# Side-chain swaps in a minibinder for an NAD(P)H-dependent oxidoreductase

Target, an NAD(P)H-dependent oxidoreductase or one domain of it: MKILALCGSLRPESSNMSILKTIQTWLPDGVQYEIYDNIGLLPHFDPTFNHEDVPGEVVRFRRLIANADGVIICTPEYVFGLPGSLKNALDWTASSGEFNEKPVAIITASSSGENAHASLKIIMNVLTSHVPDTSTLLISYIRTKINSQSQITDAETIDKLHSVLQSFLQHISGKLPN

Starting binder, 66 residues: SEERERLLRLRVRRFLELLRKELEERGEDLSDEEIIEAIKTFFRRNFGFFAVWDRFEEIIREVVAE

Predicted structure:
Amino acid sequence: MKILALCGSLRPESSNMSILKTIQTWLPDGVQYEIYDNIGLLPHFDPTFNHEDVPGEVVRFRRLIANADGVIICTPEYVFGLPGSLKNALDWTASSGEFNEKPVAIITASSSGENAHASLKIIMNVLTSHVPDTSTLLISYIRTKINSQSQITDAETIDKLHSVLQSFLQHISGKLPN
Amino acid sequence: SEERERLLRLRVRRFLELLRKELEERGEDLSDEEIIEAIKTFFRRNFGFFAVWDRFEEIIREVVAE
């Protein structure tokens, strides 16, 4: 099982990165887990690119998604929306289809995050990803729930993240609860 | 290209399914023209690069007519 993680924040010390690194420690043995590190280096989306002219880092990014059994997206909200880097990355896949039928988990962790969370759920569904509600989580007031050592300290948040992860892993495995 | 148009149709169909589900849950009904306008608005806002394609509106109308 291969899981690709996308962080919407470019800051190395972000709460969203802390969440993705914490999830890594909860994964079962044998799960391959990669946090994509070049989202800020993807060129600005250009819809005029044909198949043969697509930039190399975009080809690599698309290949990572295509080869993943599931994708976790963990993002803040910037100015009532998705970070520009994340939206740009998703644009590169909308015309090529790597998210088609892809299991996706969505975690939005921000001060509020309501608008980014709602928008991302719709966008990933329109990309025909598989995003059940049980694989989505909005975490508001994230800075009160992570300590200065990048550890999640809020018990309810920990429980909800475990639930999202279990729903996501079950969705990848094709096992549905009765 | 043919692949680009196929993906646009897939995306429009999926959005239309989500929109119709939401309208049913709210007990609301929209005309086909109102639905077409909602789809155009969503795609201009979130996938604006589709909106510059020659057949953008035509494909939306074809999907809604299905």

The target site is largely helical, with a hydrophobic patch formed by Ala94, Ile122, Ile123, Val126 and Leu127. It also includes the polar or charged Lys87, Asp91, Asn100, Glu101 and Asn125, and a loop bearing Phe45 and Pro47.

Every structure and outcome here is a computed prediction, and none comes from a measurement. Each variant makes one swap in the reference, meaning the best design so far, and is compared with it.

## Helices 1 and 2 around the target's Val126

Phe43, in the binder's helix 2, rests against target Val126. What does Phe43Leu do?

Result: Predicted binding is reduced, and Phe43 stays. Leucine makes no lasting contact with the target, although binder Arg14 and Leu18 now lean on target Asn125. The smaller side chain probably cannot reach as far as the ring.

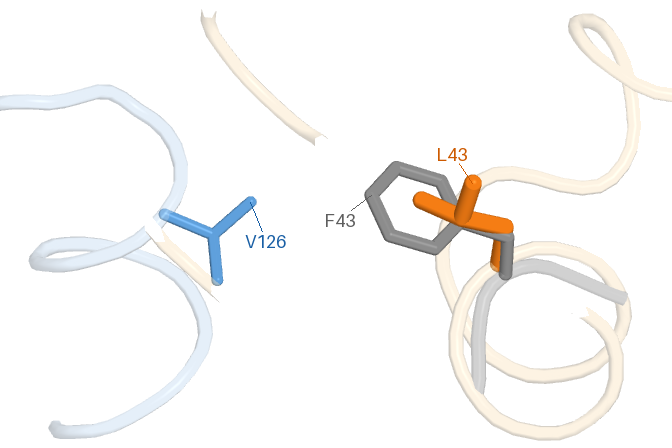
Phe43Leu beside target Val126, with the old side chain in gray, the new one in orange and the target in blue. The close-ups each come from a single predicted structure, whose polar contacts are dashed; the text follows the consensus of the predictions, so the two can differ.

Leu18, in the binder's helix 1, only grazes target Ile122, Asn125 and Val126. How does Leu18Ser fare?

Result: The modelled interface deteriorates, so the swap is dropped. Serine hydrogen-bonds to target Asn125, and binder Arg14 bonds to the backbone of target Ser129, but binder Asn46 loses its packing against target Ile123. The new bonds, which compete with water, may not repay the loss of nonpolar cover at the patch's edge.

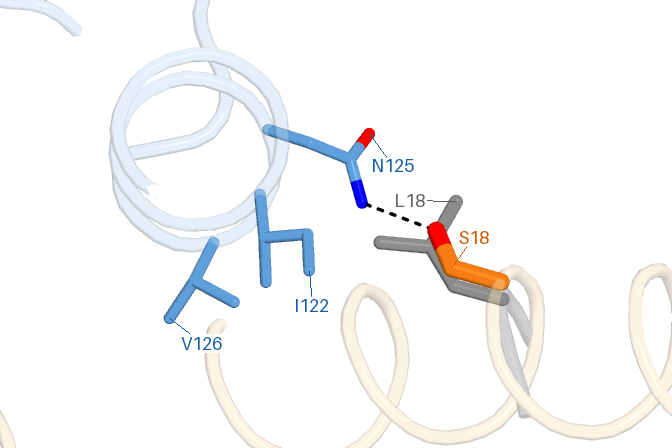
Leu18Ser with target Ile122, Asn125 and Val126.

Binder Arg11, also in helix 1, hydrogen-bonds to the target at Asn100 and the backbones of Ala94 and Leu127, while lying against Val126 and Leu127. What follows from Arg11Tyr?

Result: Predicted affinity rises sharply, and this variant becomes the reference. Tyrosine keeps the bond to the target's Ala94 backbone and packs against Ala94, Val126 and Leu127. Binder Arg14 trades its bond to target Asn125 for one to Asn100 and a salt bridge with Glu101. Binder Leu7 shifts from target Ser95 to Gly97, and binder Leu10 leaves target Thr128.

An aromatic ring with a hydroxyl plausibly suits this mostly nonpolar spot better than a charge does. The new pairing of Arg14 may contribute too.

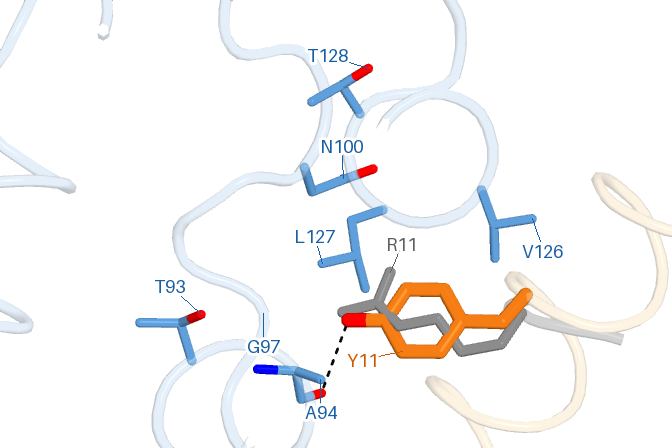
Arg11Tyr among target residues including Ala94, Asn100, Val126 and Leu127.

Back in helix 2, binder Phe42 lies against target Ile122 and Val126. What is the effect of Phe42Leu?

Result: Predicted affinity falls, and the reference stands. Leucine has no steady hold on the target, though binder Phe47 picks up contact with target Val126. As at position 43, leucine seems too short to replace the ring.

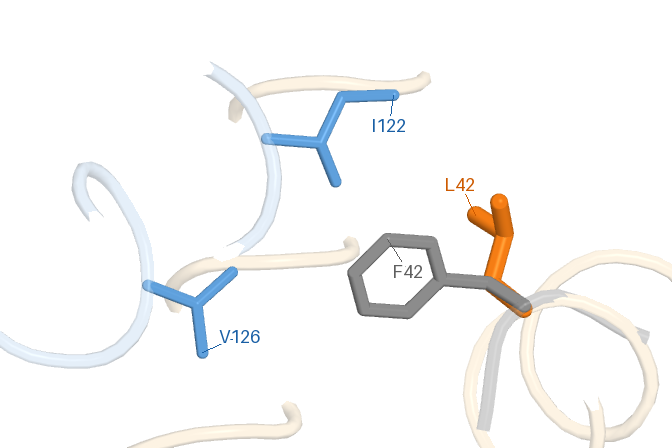
Phe42Leu with target Ile122 and Val126.

## Polar contacts and the rim of the site

Binder Asn46, in helix 2, touches target Ile123 and hydrogen-bonds through its backbone to target Lys87. How does Asn46Tyr compare?

Result: Predicted binding is essentially unchanged, and Asn46 stays. Tyrosine preserves those interactions and adds packing against target Lys87 and Ser119, while binder Arg4 loses a bond to the backbone of target Pro47. A backbone bond needs no particular side chain, which may explain the tolerance.

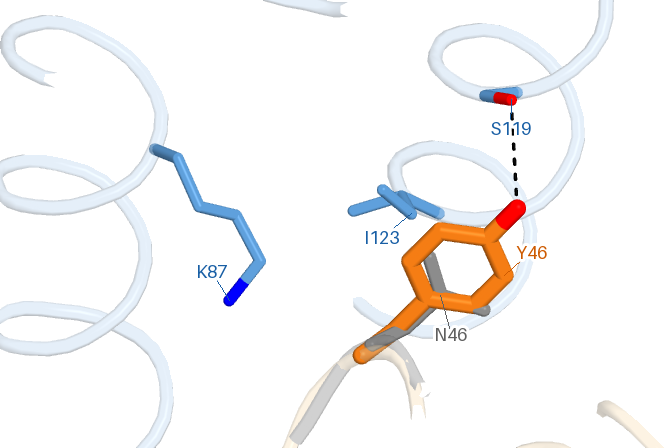
Asn46Tyr with target Lys87, Ser119 and Ile123.

From helix 1, binder Arg14 forms a salt bridge with target Glu101 and hydrogen-bonds to the target's Asn100 and its Val126 and Leu127 backbones. It also lies along target Val126 and Ser129. What happens with Arg14Met?

Result: The swap reduces predicted binding and is discarded. Methionine retains the packing but none of the polar bonds, and the link from binder Arg4 to target Pro47 also disappears. This suggests that arginine's charged tip supplies something a long nonpolar chain cannot.

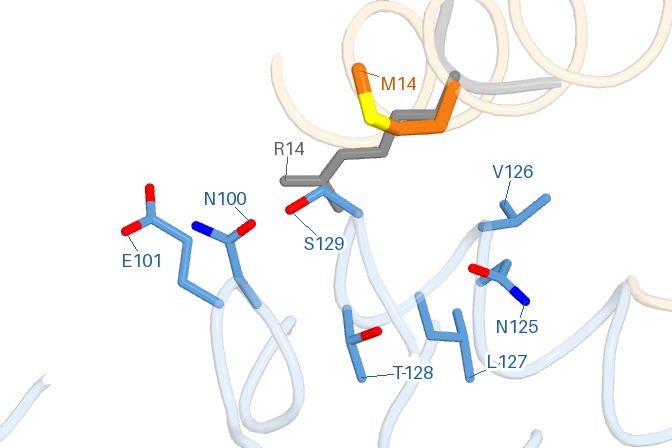
Arg14Met with target Asn100, Glu101 and Asn125 through Ser129.

Binder Arg4, early in helix 1, hydrogen-bonds to the backbone of target Pro47. Where does Arg4Ala leave the design?

Result: Predicted affinity holds about level, and the reference keeps Arg4. Alanine has no stable target contact. The lost bond is probably worth little, as is common when a flexible side chain can bond to water instead.

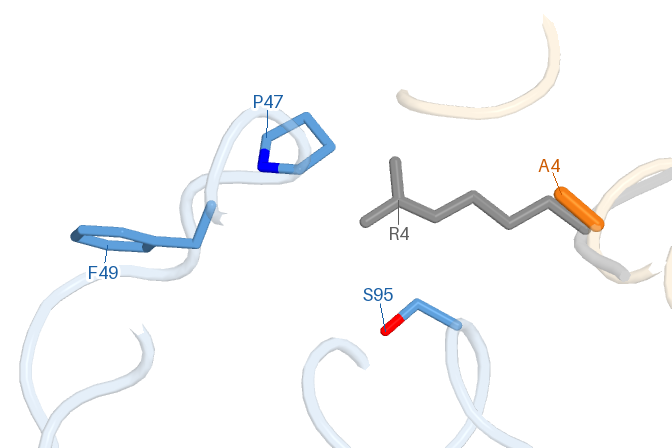
Arg4Ala with target Pro47, Phe49 and Ser95.

Binder Leu10, in helix 1, just brushes target Asn100. What comes of Leu10Met?

Result: The modelled interface is about as good as before, so Leu10 remains. Methionine settles against target Asn100, while binder Arg4 loses its bond to target Pro47. Nonpolar contact with a polar residue presumably offers little reward.

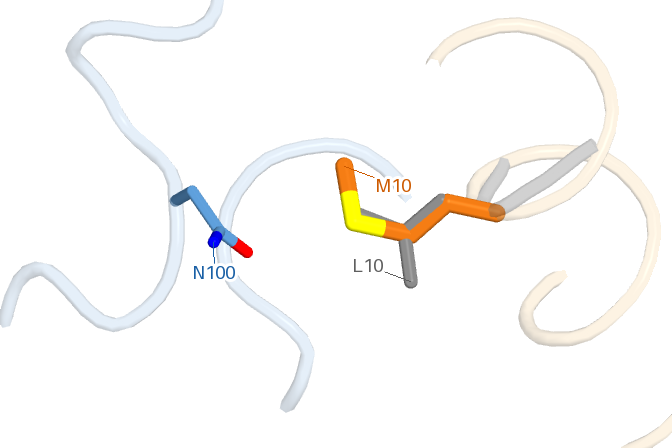
Leu10Met beside target Asn100.

Binder Asn46 still has its backbone bond to target Lys87 and its contact with Ile123. What does Asn46Glu do?

Result: There is no clear change in predicted binding, and the swap is not kept. Glutamate stays against target Ile123 and replaces the backbone bond with a salt bridge to Lys87. The cost of stripping water from the charges may cancel their attraction.

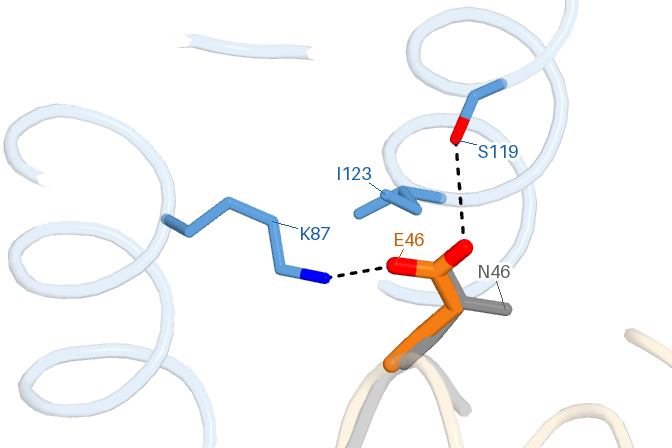
Asn46Glu with target Lys87, Ser119 and Ile123.

## Helices 1 and 3 around the target's Ala94 to Glu101

Binder Tyr11 hydrogen-bonds to the backbone of target Ala94 and sits against Ala94, Val126 and Leu127. How does the design respond to Tyr11Ile?

Result: Predicted binding is greatly reduced, and Tyr11 is retained. The binder can no longer be placed on the target with confidence, so its contacts cannot be read. Both arginine and tyrosine reach the target backbone with a hydrogen-bond donor. Short, branched isoleucine lacks that reach and that donor, a likely reason for the drop.

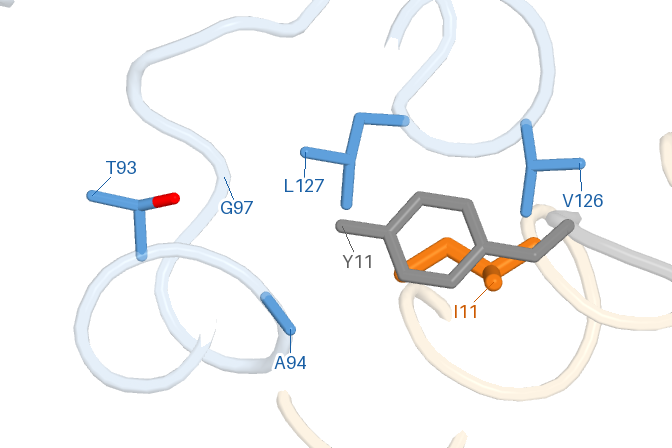
Tyr11Ile with target Thr93, Ala94, Gly97, Val126 and Leu127.

Gly48, in the binder's helix 3, has no regular partner on the target. What is the outcome of Gly48Leu?

Result: Predicted affinity stays much the same, and glycine remains. Leucine finds no partner either. Binder Phe47 gains contact with target Val126, binder Phe49 loses target Asp91 and Ala94, and binder Arg4 loses target Pro47. The contacts do not explain why these shifts even out.

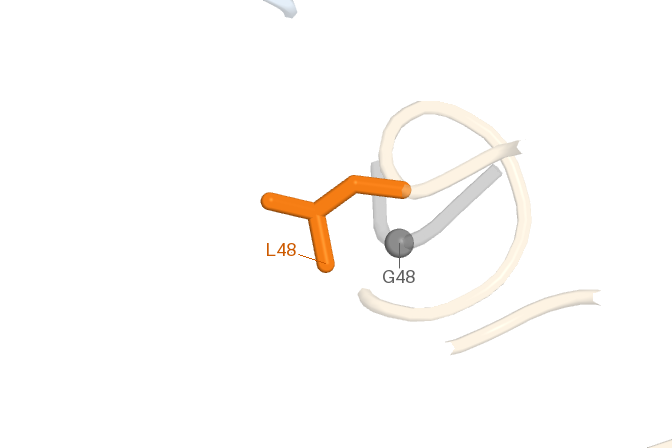
Gly48Leu, with no target residue near enough to draw.

Binder Arg14 lies along target Val126 and Ser129 and bonds to Asn100, Glu101 and the target backbone. How does Arg14Thr fare?

Result: The modelled interface deteriorates, and Arg14 stays. Threonine, like methionine, keeps the packing and loses the polar bonds. That such different side chains share this result supports the inference that arginine's charge and long-reaching hydrogen bonds matter.

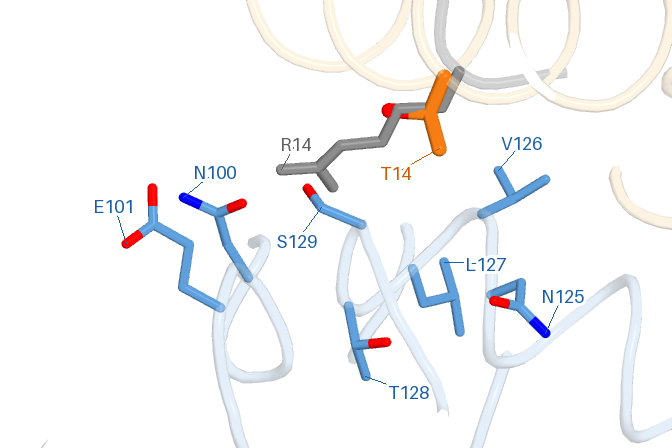
Arg14Thr with target Asn100, Glu101 and Asn125 through Ser129.

Binder Arg6, in helix 1, makes no persistent target contact. What does the charge reversal Arg6Glu do?

Result: Predicted binding is effectively unchanged, and the reference stands. Glutamate does not engage the target either, so the charge here is probably too distant to matter.

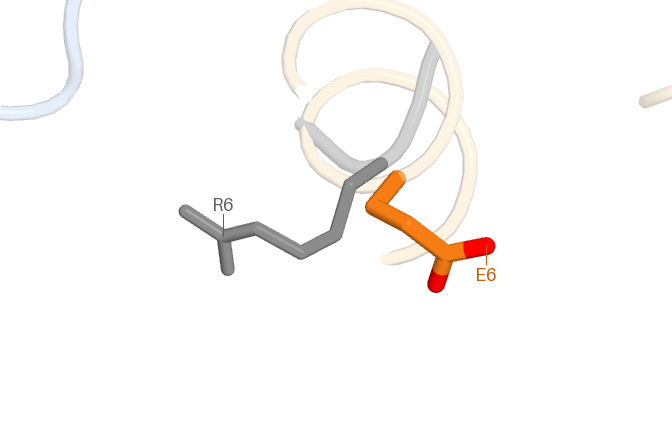
Arg6Glu, with no target residue close enough to show.

## The surface at the target's Ile122 and Val126

Binder Phe15, in helix 1, presses on target Ile122 and Val126. What happens with Phe15Leu?

Result: Predicted affinity is about the same, and Phe15 is kept. Leucine loses target Ile122 but still touches Val126. That remaining contact may be why leucine is tolerated here, unlike at binder positions 42 and 43.

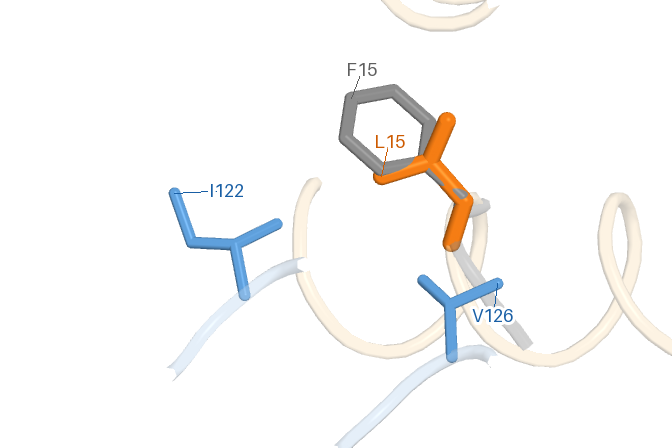
Phe15Leu with target Ile122 and Val126.

Binder Phe42 meets the same target pair, Ile122 and Val126, from helix 2. How does Phe42Trp compare?

Result: The modelled interface improves, and this variant becomes the reference. Tryptophan holds those contacts and extends to target Ile123, which binder Asn46 gives up. The larger ring probably covers more of the hydrophobic patch, consistent with the decline predicted for the smaller leucine.

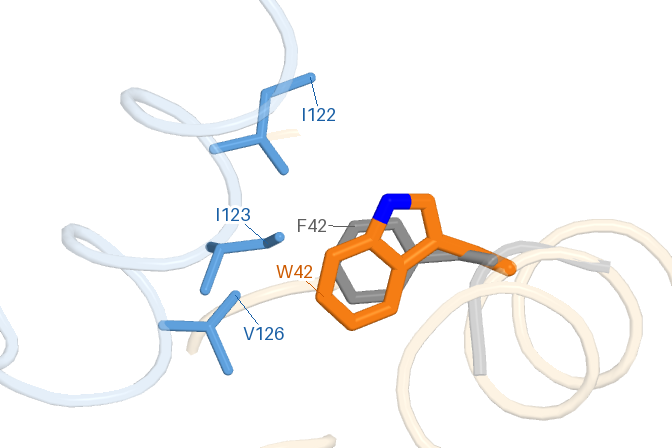
Phe42Trp with target Ile122, Ile123 and Val126.

## The interface as a whole

The best design carries Arg11Tyr and Phe42Trp. Its predicted binding is greatly improved over the start, and its interface is modelled with confidence.

Final binder: SEERERLLRLYVRRFLELLRKELEERGEDLSDEEIIEAIKTWFRRNFGFFAVWDRFEEIIREVVAE

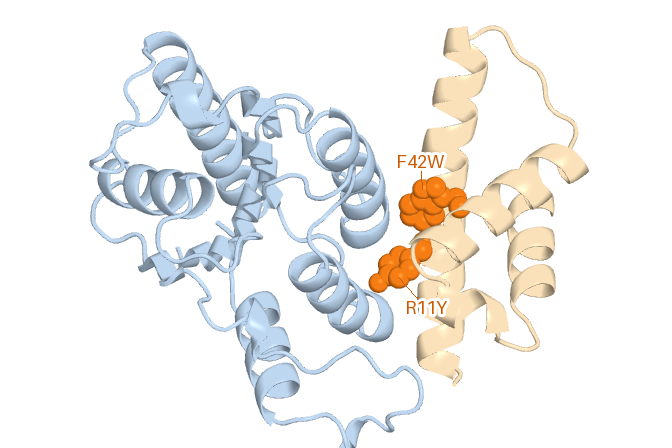
The final complex, with the target pale blue, the binder pale orange and the changed side chains, Tyr11 and Trp42, as orange spheres.

The predictions favor a binder that covers the target's hydrophobic patch with large aromatic side chains. Of those tried, tyrosine does best at binder position 11, where it also bonds to the backbone of target Ala94, and tryptophan does best at 42. Position 43 prefers phenylalanine to leucine, and position 14 favors arginine, which reaches target Asn100 and Glu101. Binder Leu7, Phe47 and Phe49 also pack against the target, but no swap tests them.

Binder positions 4, 6, 10, 15, 46 and 48 tolerate the swaps tried without benefiting, even where a new contact or salt bridge appears. The predictions argue against leucine at 42 or 43, serine at 18, giving up arginine's polar bonds at 14 and, above all, isoleucine at 11.